# Side-chain replacements in an antibody Fv directed at a DUF6916 protein

The target was a DUF6916 domain-containing protein from Azospirillaceae: MLDIVTRDMFFPHLDKKWVLEDGGGGYLELTLVKADPMHRTKIALVQRMPFLLIFRGPSDKIANEGTYNLSHPIVGTIEGVNVVPTMDLMDPDYPGARYYQVIFC

The starting Fv, with heavy (HC) and light (LC) chains each numbered sequentially, was: VH: DVQLQESGPSLVKPSQTLSLTCSVTGDSISRDFWSWIRKFPGNRLEYMGYVFSEEIKYYNPSLKSRISITRDTSKNQYYLDLNSVTTEDTATYYCANSSFDYWGQGTLVTVSA VL: DIVLTQSPATLSVTPGNSVSLSCRASQSLDKLLHWYQQKSHESPRLLIKAVSQRASGIPSRFSGSGSGTDFTLSINSVETEDFGMYFCQQDYDDYATFGGGTKLEIK

This is the structural model for those sequences.
Amino acid sequence: MLDIVTRDMFFPHLDKKWVLEDGGGGYLELTLVKADPMHRTKIALVQRMPFLLIFRGPSDKIANEGTYNLSHPIVGTIEGVNVVPTMDLMDPDYPGARYYQVIFC
Amino acid sequence: DVQLQESGPSLVKPSQTLSLTCSVTGDSISRDFWSWIRKFPGNRLEYMGYVFSEEIKYYNPSLKSRISITRDTSKNQYYLDLNSVTTEDTATYYCANSSFDYWGQGTLVTVSA
Amino acid sequence: DIVLTQSPATLSVTPGNSVSLSCRASQSLDKLLHWYQQKSHESPRLLIKAVSQRASGIPSRFSGSGSGTDFTLSINSVETEDFGMYFCQQDYDDYATFGGGTKLEIK
Repeated sequence: MLDIVTRDMFFPHLDKKWVLEDGGGGYLELTLVKADPMHRTKIALVQRMPFLLIFRGPSDKIANEGTYNLSHPIVGTIEGVNVVPTMDLMDPDYPGARYYQVIFC
Repeated sequence: DVQLQESGPSLVKPSQTLSLTCSVTGDSISRDFWSWIRKFPGNRLEYMGYVFSEEIKYYNPSLKSRISITRDTSKNQYYLDLNSVTTEDTATYYCANSSFDYWGQGTLVTVSA
Repeated sequence: DIVLTQSPATLSVTPGNSVSLSCRASQSLDKLLHWYQQKSHESPRLLIKAVSQRASGIPSRFSGSGSGTDFTLSINSVETEDFGMYFCQQDYDDYATFGGGTKLEIK
């Protein structure tokens, strides 16, 4: 599953709501704010273009670094996604928001 | 792996509420989005909406405030309520998961006086 | 709302011949166009995801193509098991819409 996921599954859904689910019924609603290619000059053993996702979350609920299920109502659910808290993007419209990154290599 | 099964009445009178249940096995409904879709006698499919939780839902604007989709995680079921039905609501109703990888077998509901 | 218009409504074909089914969108969908097959008395089944990606277990005689607003499902050398309804579906928004369907029937 993870190795067939591409940036194109996410890019059309910028600014849309996604859900991070922890396997135990806990969940966090996130907004996809970046879906950027990670340029790679060597081909080597990688079968897909690497990419970075950044999600914006609420200020009052935190997801720790870990493995989660990432869901969209129509795109579907991607299991076993490694999610890492990252730097605030300093968006004046979303003060105190928390940000999370997901990298697909 | 995941299986869905619709249940409910096959005949509903106009102006009544159509209520259907989708029973899910093979996974917990708390871990995905769950949808209702219907197919009209002319083979047209209409996406009705989805539910993830009490606060995360979507309803097709064409159904306005007539539709409600809810869930009960303790029973691993989710539900469709469609109010004030007319004969134009006669259709086969399907439940499905988020990416439509898994569908129920469908249940025909006829709205007739 | 995004409208998907499928044509023709009915397509009659002799087994062994090839056909193409059309889906036209009211706005550009990027690659967010999918194809489903529904045989009589069965639930819809995913055939093609994201314009051209065959779903697991789908025969290579099925292929998808297109860009922008115009999309095509091609069936090379139709078999008797292929008769039924075919729907396109978009997920460009946070909800889906389906095309009106094309019925593939034996000539």

All structures and binding effects described here were predicted by computation rather than measured.

## Step 1: HC S53A

HC S53A, in CDR-H2, replaced a serine that lay against target Y27 and hydrogen-bonded to it. The variant was predicted to bind the target better and became the baseline. Alanine lost the bond but kept the packing, suggesting that a small nonpolar group suited the aromatic ring.

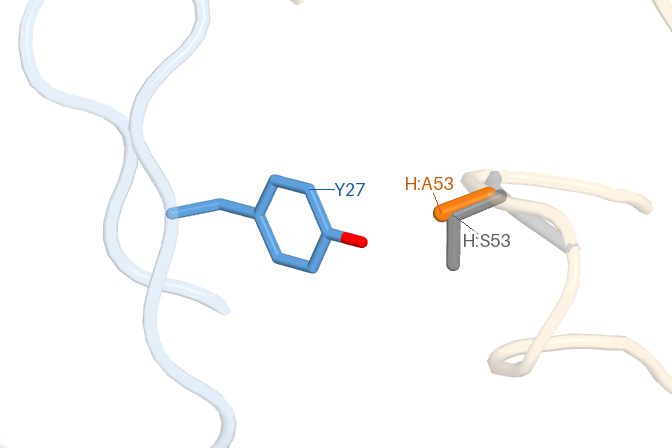
HC S53A beside target Y27, with the old side chain gray, the new one orange and target residues blue. Each close-up shows one of several predicted models, with close polar atoms joined by dashes; the description keeps to bonds found in a majority of the models.

## Step 2: HC R31K, D32N and S99P

In CDR-H1, R31 had rested on target E21 and D32 had hydrogen-bonded to target T77; in CDR-H3, S99 had shared a backbone hydrogen bond with target I74. The variant's predicted binding outperformed the baseline, and all three replacements were retained.

K31 made backbone hydrogen bonds with target S71 and T77, N32 added packing to the T77 bond, and P99 met target V75. HC S98 gained a bond to the target P73 backbone, while HC Y47 left I74. Removing an acid near target E79 and stiffening CDR-H3 may both have helped.

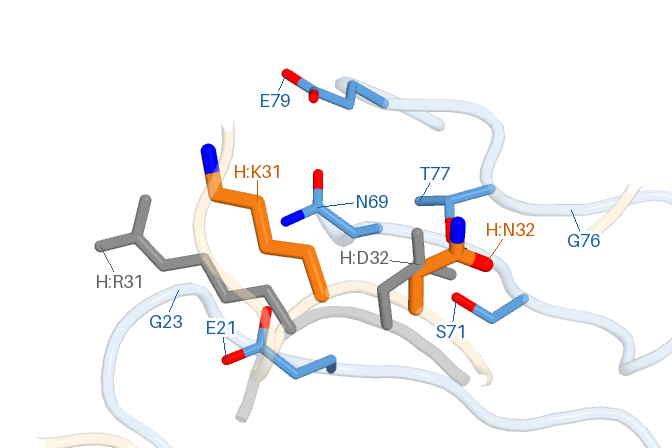
HC R31K and D32N near target E21, S71, T77 and E79.

## Step 3: HC F33M and P99I

F33, in CDR-H1, had covered target V19, S71, H72 and P73, and P99 had contacted V75. With these replacements, the modelled grip was far worse. No reliable pose emerged; losing either the flat aromatic face or proline's rigidity could have been responsible.

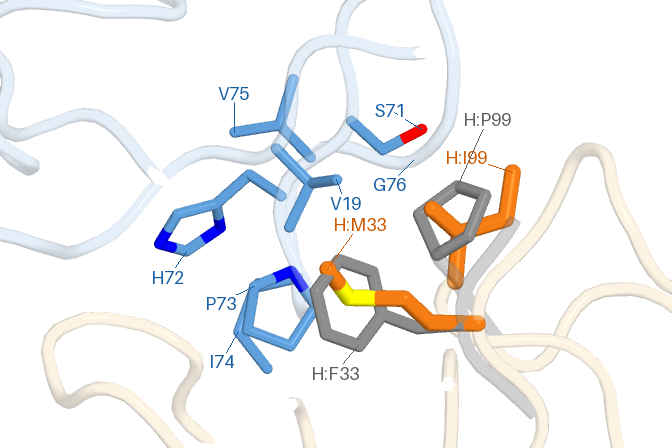
HC F33M and P99I with target V19 and S71 through G76.

## Step 4: HC F52W

F52, in CDR-H2, had sat against target V19, E21 and Y27. The F52W variant was predicted to bind worse. Tryptophan also reached target S71, and new bonds formed to the target backbone, but HC K31 lost those to S71 and T77. The larger ring may have displaced CDR-H1.

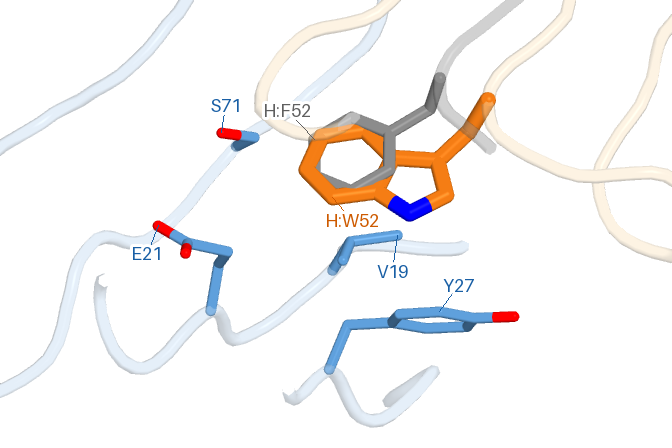
HC F52W among target V19, E21, Y27 and S71.

## Step 5: HC N32I with LC D91S and D94Q

HC N32 had bonded to target T77. In CDR-L3, D91 had leaned on target I74, while D94 only grazed K16 and H72 through I74. Computed binding fell far below the baseline. The pose was uncertain, and although isoleucine cannot supply a side-chain hydrogen bond, no single replacement could be blamed.

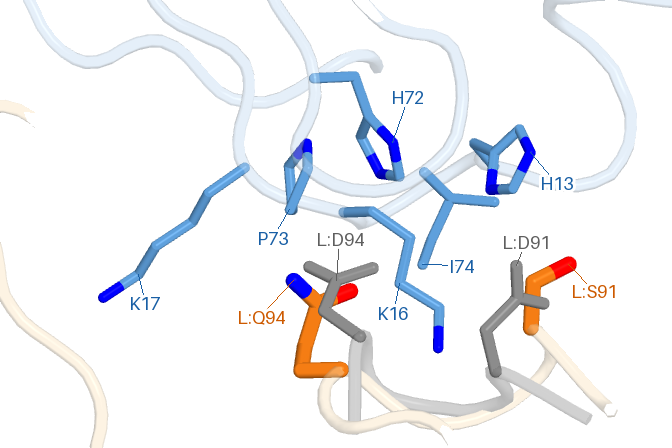
LC D94Q and D91S, laid onto the earlier design's pose, near target H13, K16 and I74.

## Step 6: HC N32P and F33H

These CDR-H1 neighbours had engaged target T77 and the V19/S71/H72/P73 patch, respectively. With both replaced, the binder was predicted to grip far worse. Histidine covered the same patch, but proline scarcely reached T77, and HC K31 lost its backbone bonds. Proline may have distorted the loop, or histidine may have been too polar.

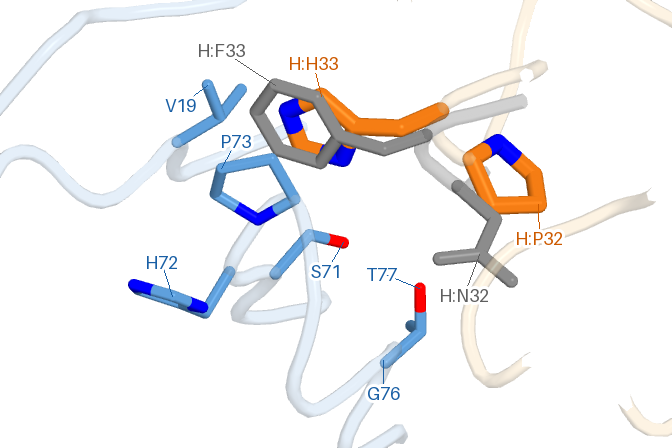
HC F33H and N32P facing target V19, S71, P73 and T77.

## Step 7: HC N32K and F52H

N32 had bonded to target T77, and F52 had contacted target V19, E21 and Y27. This variant bound worse in the prediction. Both new residues hydrogen-bonded to E21, lysine through a backbone interaction, yet the T77 bond and HC K31's backbone bonds disappeared. The new polar contacts apparently did not compensate.

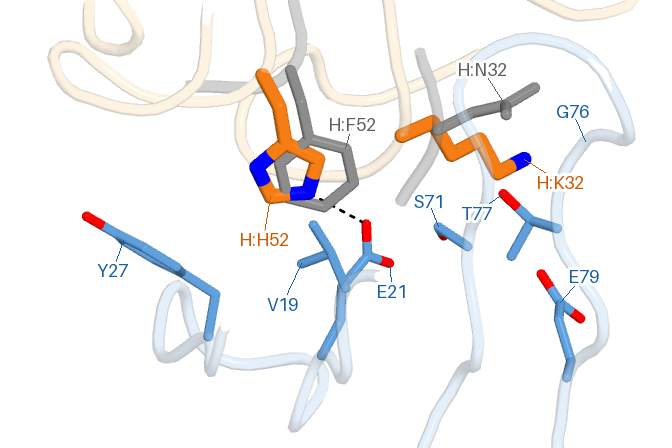
HC F52H and N32K near target E21, Y27 and T77.

## Step 8: LC K31D

LC K31, in CDR-L1, had formed a salt bridge with target D8 in the starting design but only brushed it in the baseline. The K31D variant's computed binding paralleled the baseline, and it was not adopted. Aspartate made no lasting contact, suggesting that charge mattered little here.

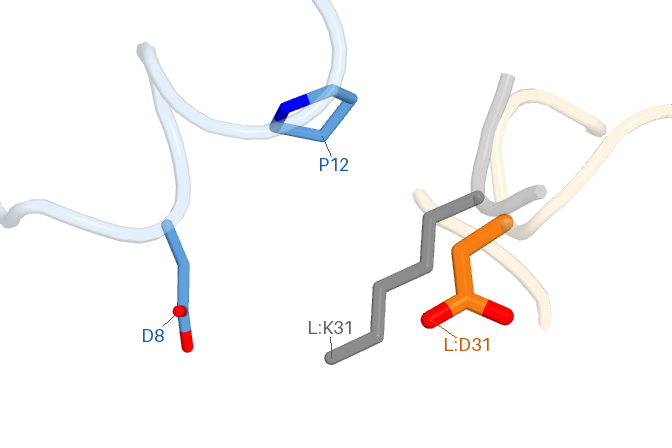
LC K31D near target D8 and P12.

## Step 9: HC A53D and P99Y with LC D93L

HC A53 had met target Y27, HC P99 had met V75, and LC D93, in CDR-L3, had skimmed K16. With these replacements, the predicted grip was far weaker. No dependable pose was found. Charge against Y27 and bulk beside V75 were both plausible causes.

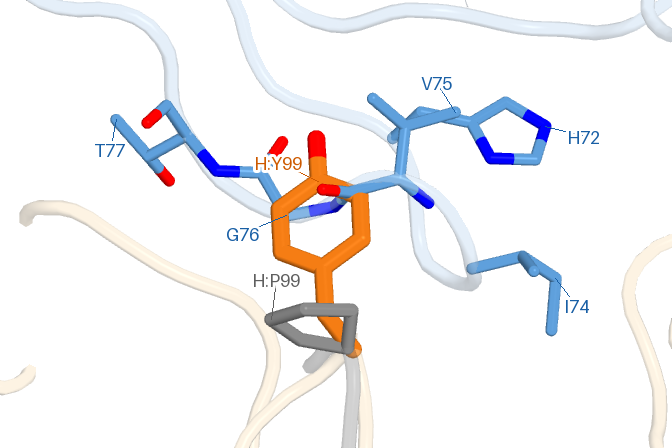
HC P99Y, laid onto the earlier design's pose, beside target I74 through T77.

## Step 10: HC K31T and I56R with LC D93E

HC K31 had made backbone bonds with target S71 and T77; HC I56, in CDR-H2, had lain across V19, Y27 and E29; and LC D93 had been marginally near K16. The variant was predicted to bind far worse.

T31 preserved the backbone bonds, while R56 and E93 formed salt bridges with target E29 and K16, respectively. Exposed ion pairs often contribute little, and these may not have repaid the loss of isoleucine's packing or lysine's charge.

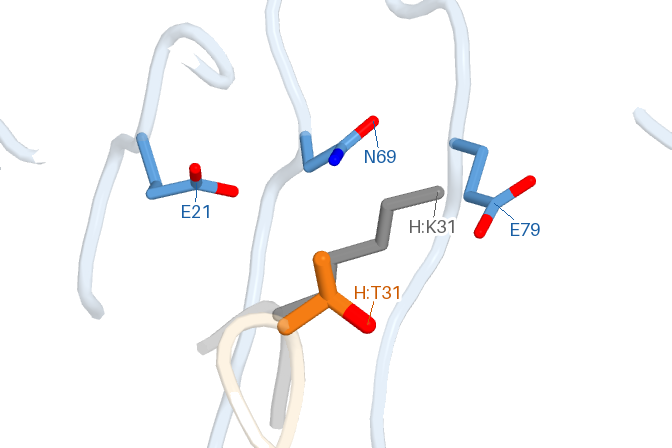
HC K31T near target E21, N69 and E79.

## Step 11: HC N32D, A53S and F100L

Two replacements restored starting residues facing target T77 and Y27; the third removed a CDR-H3 ring resting on target I74. Modelled binding greatly underperformed the baseline. D32 and S53 hydrogen-bonded to their partners, but leucine lost steady contact and HC K31 lost its backbone bonds. Undoing earlier changes and uncovering I74 may both have contributed.

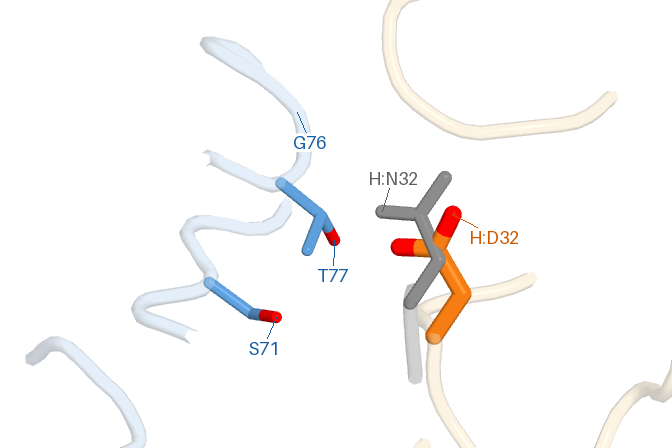
HC N32D beside target S71, G76 and T77.

## Step 12: HC I56M

I56 had spanned target V19, Y27 and E29. With I56M, the binder was expected to grip worse. Methionine touched the same residues, so the contacts did not explain the loss; isoleucine's stiffer, branched shape may have fitted better.

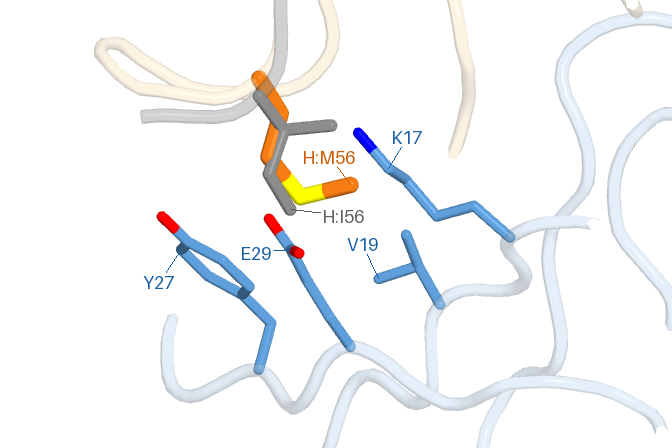
HC I56M against target V19, Y27 and E29.

## Step 13: HC S98M with LC D30G

HC S98, in CDR-H3, had nestled against target P73 and bonded to its backbone, whereas LC D30, in CDR-L1, had hardly reached P12. The variant bound far worse in the model. Its pose was unresolved, possibly because methionine crowded a site suited to a small hydroxyl, although glycine could also have loosened CDR-L1.

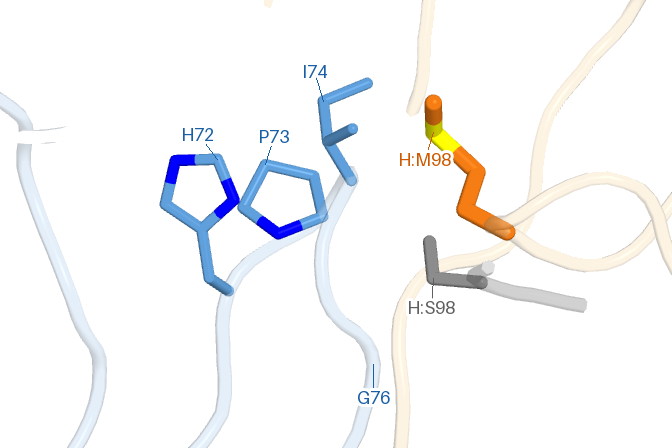
HC S98M beside target H72, P73, I74 and G76.

## Step 14: HC K31Q, S98N and P99I

K31 had engaged target S71 and T77, while S98 and P99 had held P73 and V75. Predicted binding was far below the baseline. No trustworthy pose resulted. Enlarging adjacent CDR-H3 residues may have obstructed the target loop, but the loss of lysine was not tested separately.

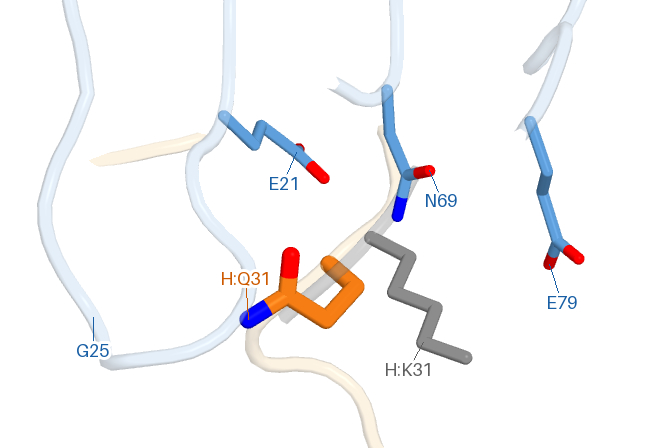
HC K31Q near target E21, G25, N69 and E79.

## Step 15: HC P99Y

Here the proline against target V75 was replaced alone. With P99Y, the computed grip was far worse. The binder again lacked a reliable pose, so this replacement could by itself have accounted for step 9. Position 99 apparently had little room for bulk, consistent with the isoleucine variants.

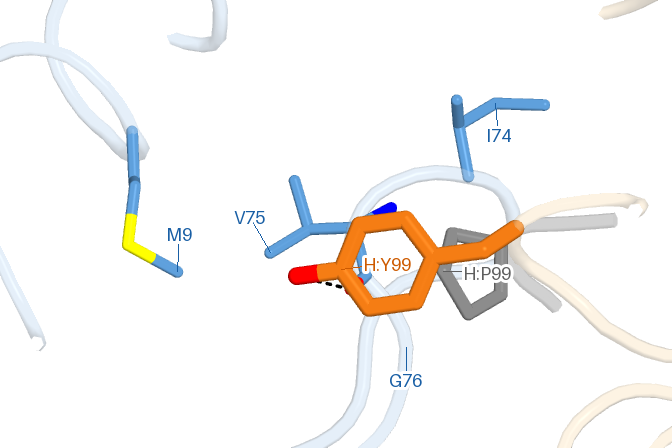
HC P99Y near target M9, I74, V75 and G76.

## Step 16: HC K57T with LC D91Y

HC K57, in CDR-H2, had no persistent target contact, and LC D91 had abutted target I74. The variant was predicted to bind better and became the baseline. T57 remained out of contact, while Y91 covered both I74 and target H13, which LC L32 relinquished. An aromatic ring probably suited this surface better than a carboxylate, although neither replacement was tested alone.

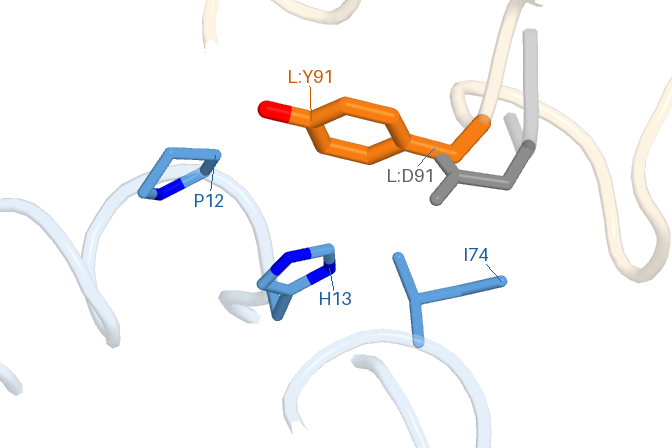
LC D91Y beside target P12, H13 and I74.

## Step 17: LC L32F

LC L32, in CDR-L1, had rested on target P12. The L32F variant's predicted binding underperformed the baseline. Phenylalanine additionally reached target D8, and LC D94 gained contacts with K16 and H72. These additions left the decline unexplained.

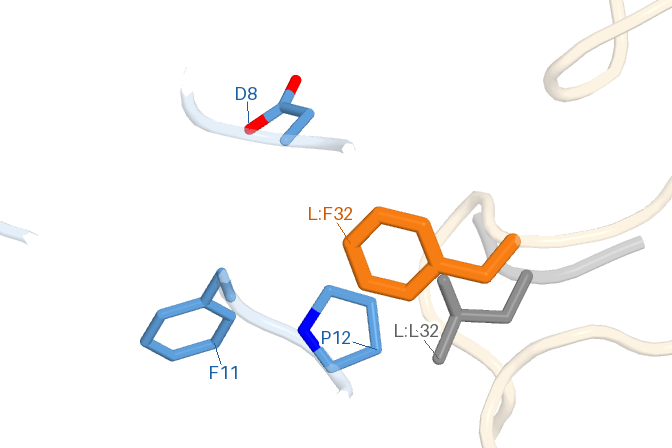
LC L32F, with the old binder laid onto the new pose, near target D8, F11 and P12.

## Step 18: LC Y92L

LC Y92, in CDR-L3, had only grazed target K16. With Y92L, the modelled grip was about the same, and the baseline stood. Leucine lightly brushed target P12, H13 and K16, suggesting a peripheral position.

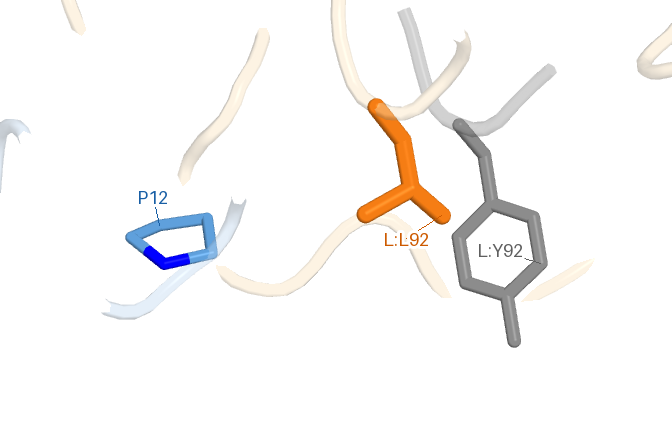
LC Y92L near target P12.

## The resulting design and the target's preferences

The best design, from step 16, carried HC R31K, D32N, S53A, K57T and S99P with LC D91Y. It was predicted to bind far better than the starting Fv, with a confidently modelled interface.

Its sequence was: VH: DVQLQESGPSLVKPSQTLSLTCSVTGDSISKNFWSWIRKFPGNRLEYMGYVFAEEITYYNPSLKSRISITRDTSKNQYYLDLNSVTTEDTATYYCANSPFDYWGQGTLVTVSA VL: DIVLTQSPATLSVTPGNSVSLSCRASQSLDKLLHWYQQKSHESPRLLIKAVSQRASGIPSRFSGSGSGTDFTLSINSVETEDFGMYFCQQYYDDYATFGGGTKLEIK

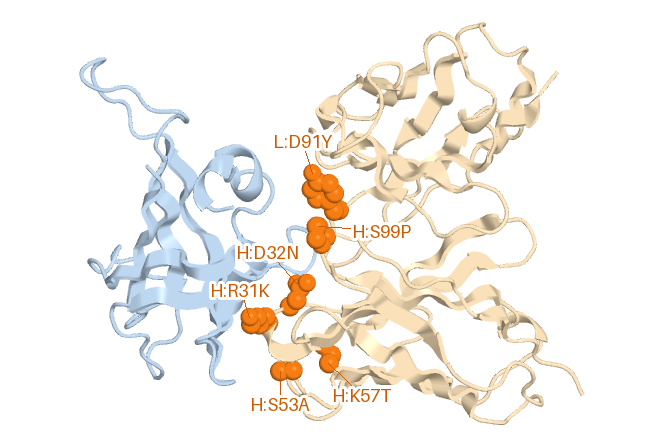
The final complex, with the target pale blue, the binder pale orange and side chains differing from the start as orange spheres.

The predictions favored closely fitted nonpolar side chains over the target's strands: HC F33 on V19 and S71 through P73, HC F52 on V19, E21 and Y27, a small HC A53 on Y27, and a branched HC I56 alongside. Around the target's P73 through V75 loop, they favored compact residues at HC 98 and 99, and aromatic rings at HC 100 and LC 91 against I74. Leucine at LC 32 sufficed for target P12.

The favored polar contacts came from HC S98 to the target P73 backbone, HC N32 to T77, and HC K31 through backbone bonds with S71 and T77; K31 also formed a salt bridge with target E79 in the final model. Several of these preferences rested on combined replacements and remained tentative.

The predictions argued against bulk at HC 99, a larger ring at HC 52 or LC 32, a flexible chain at HC 56, and changes that disturbed the CDR-H1 backbone bonds. Extra contacts, even salt bridges, did not by themselves improve predicted binding, and the replacements tried at LC 31 and 92 made little difference.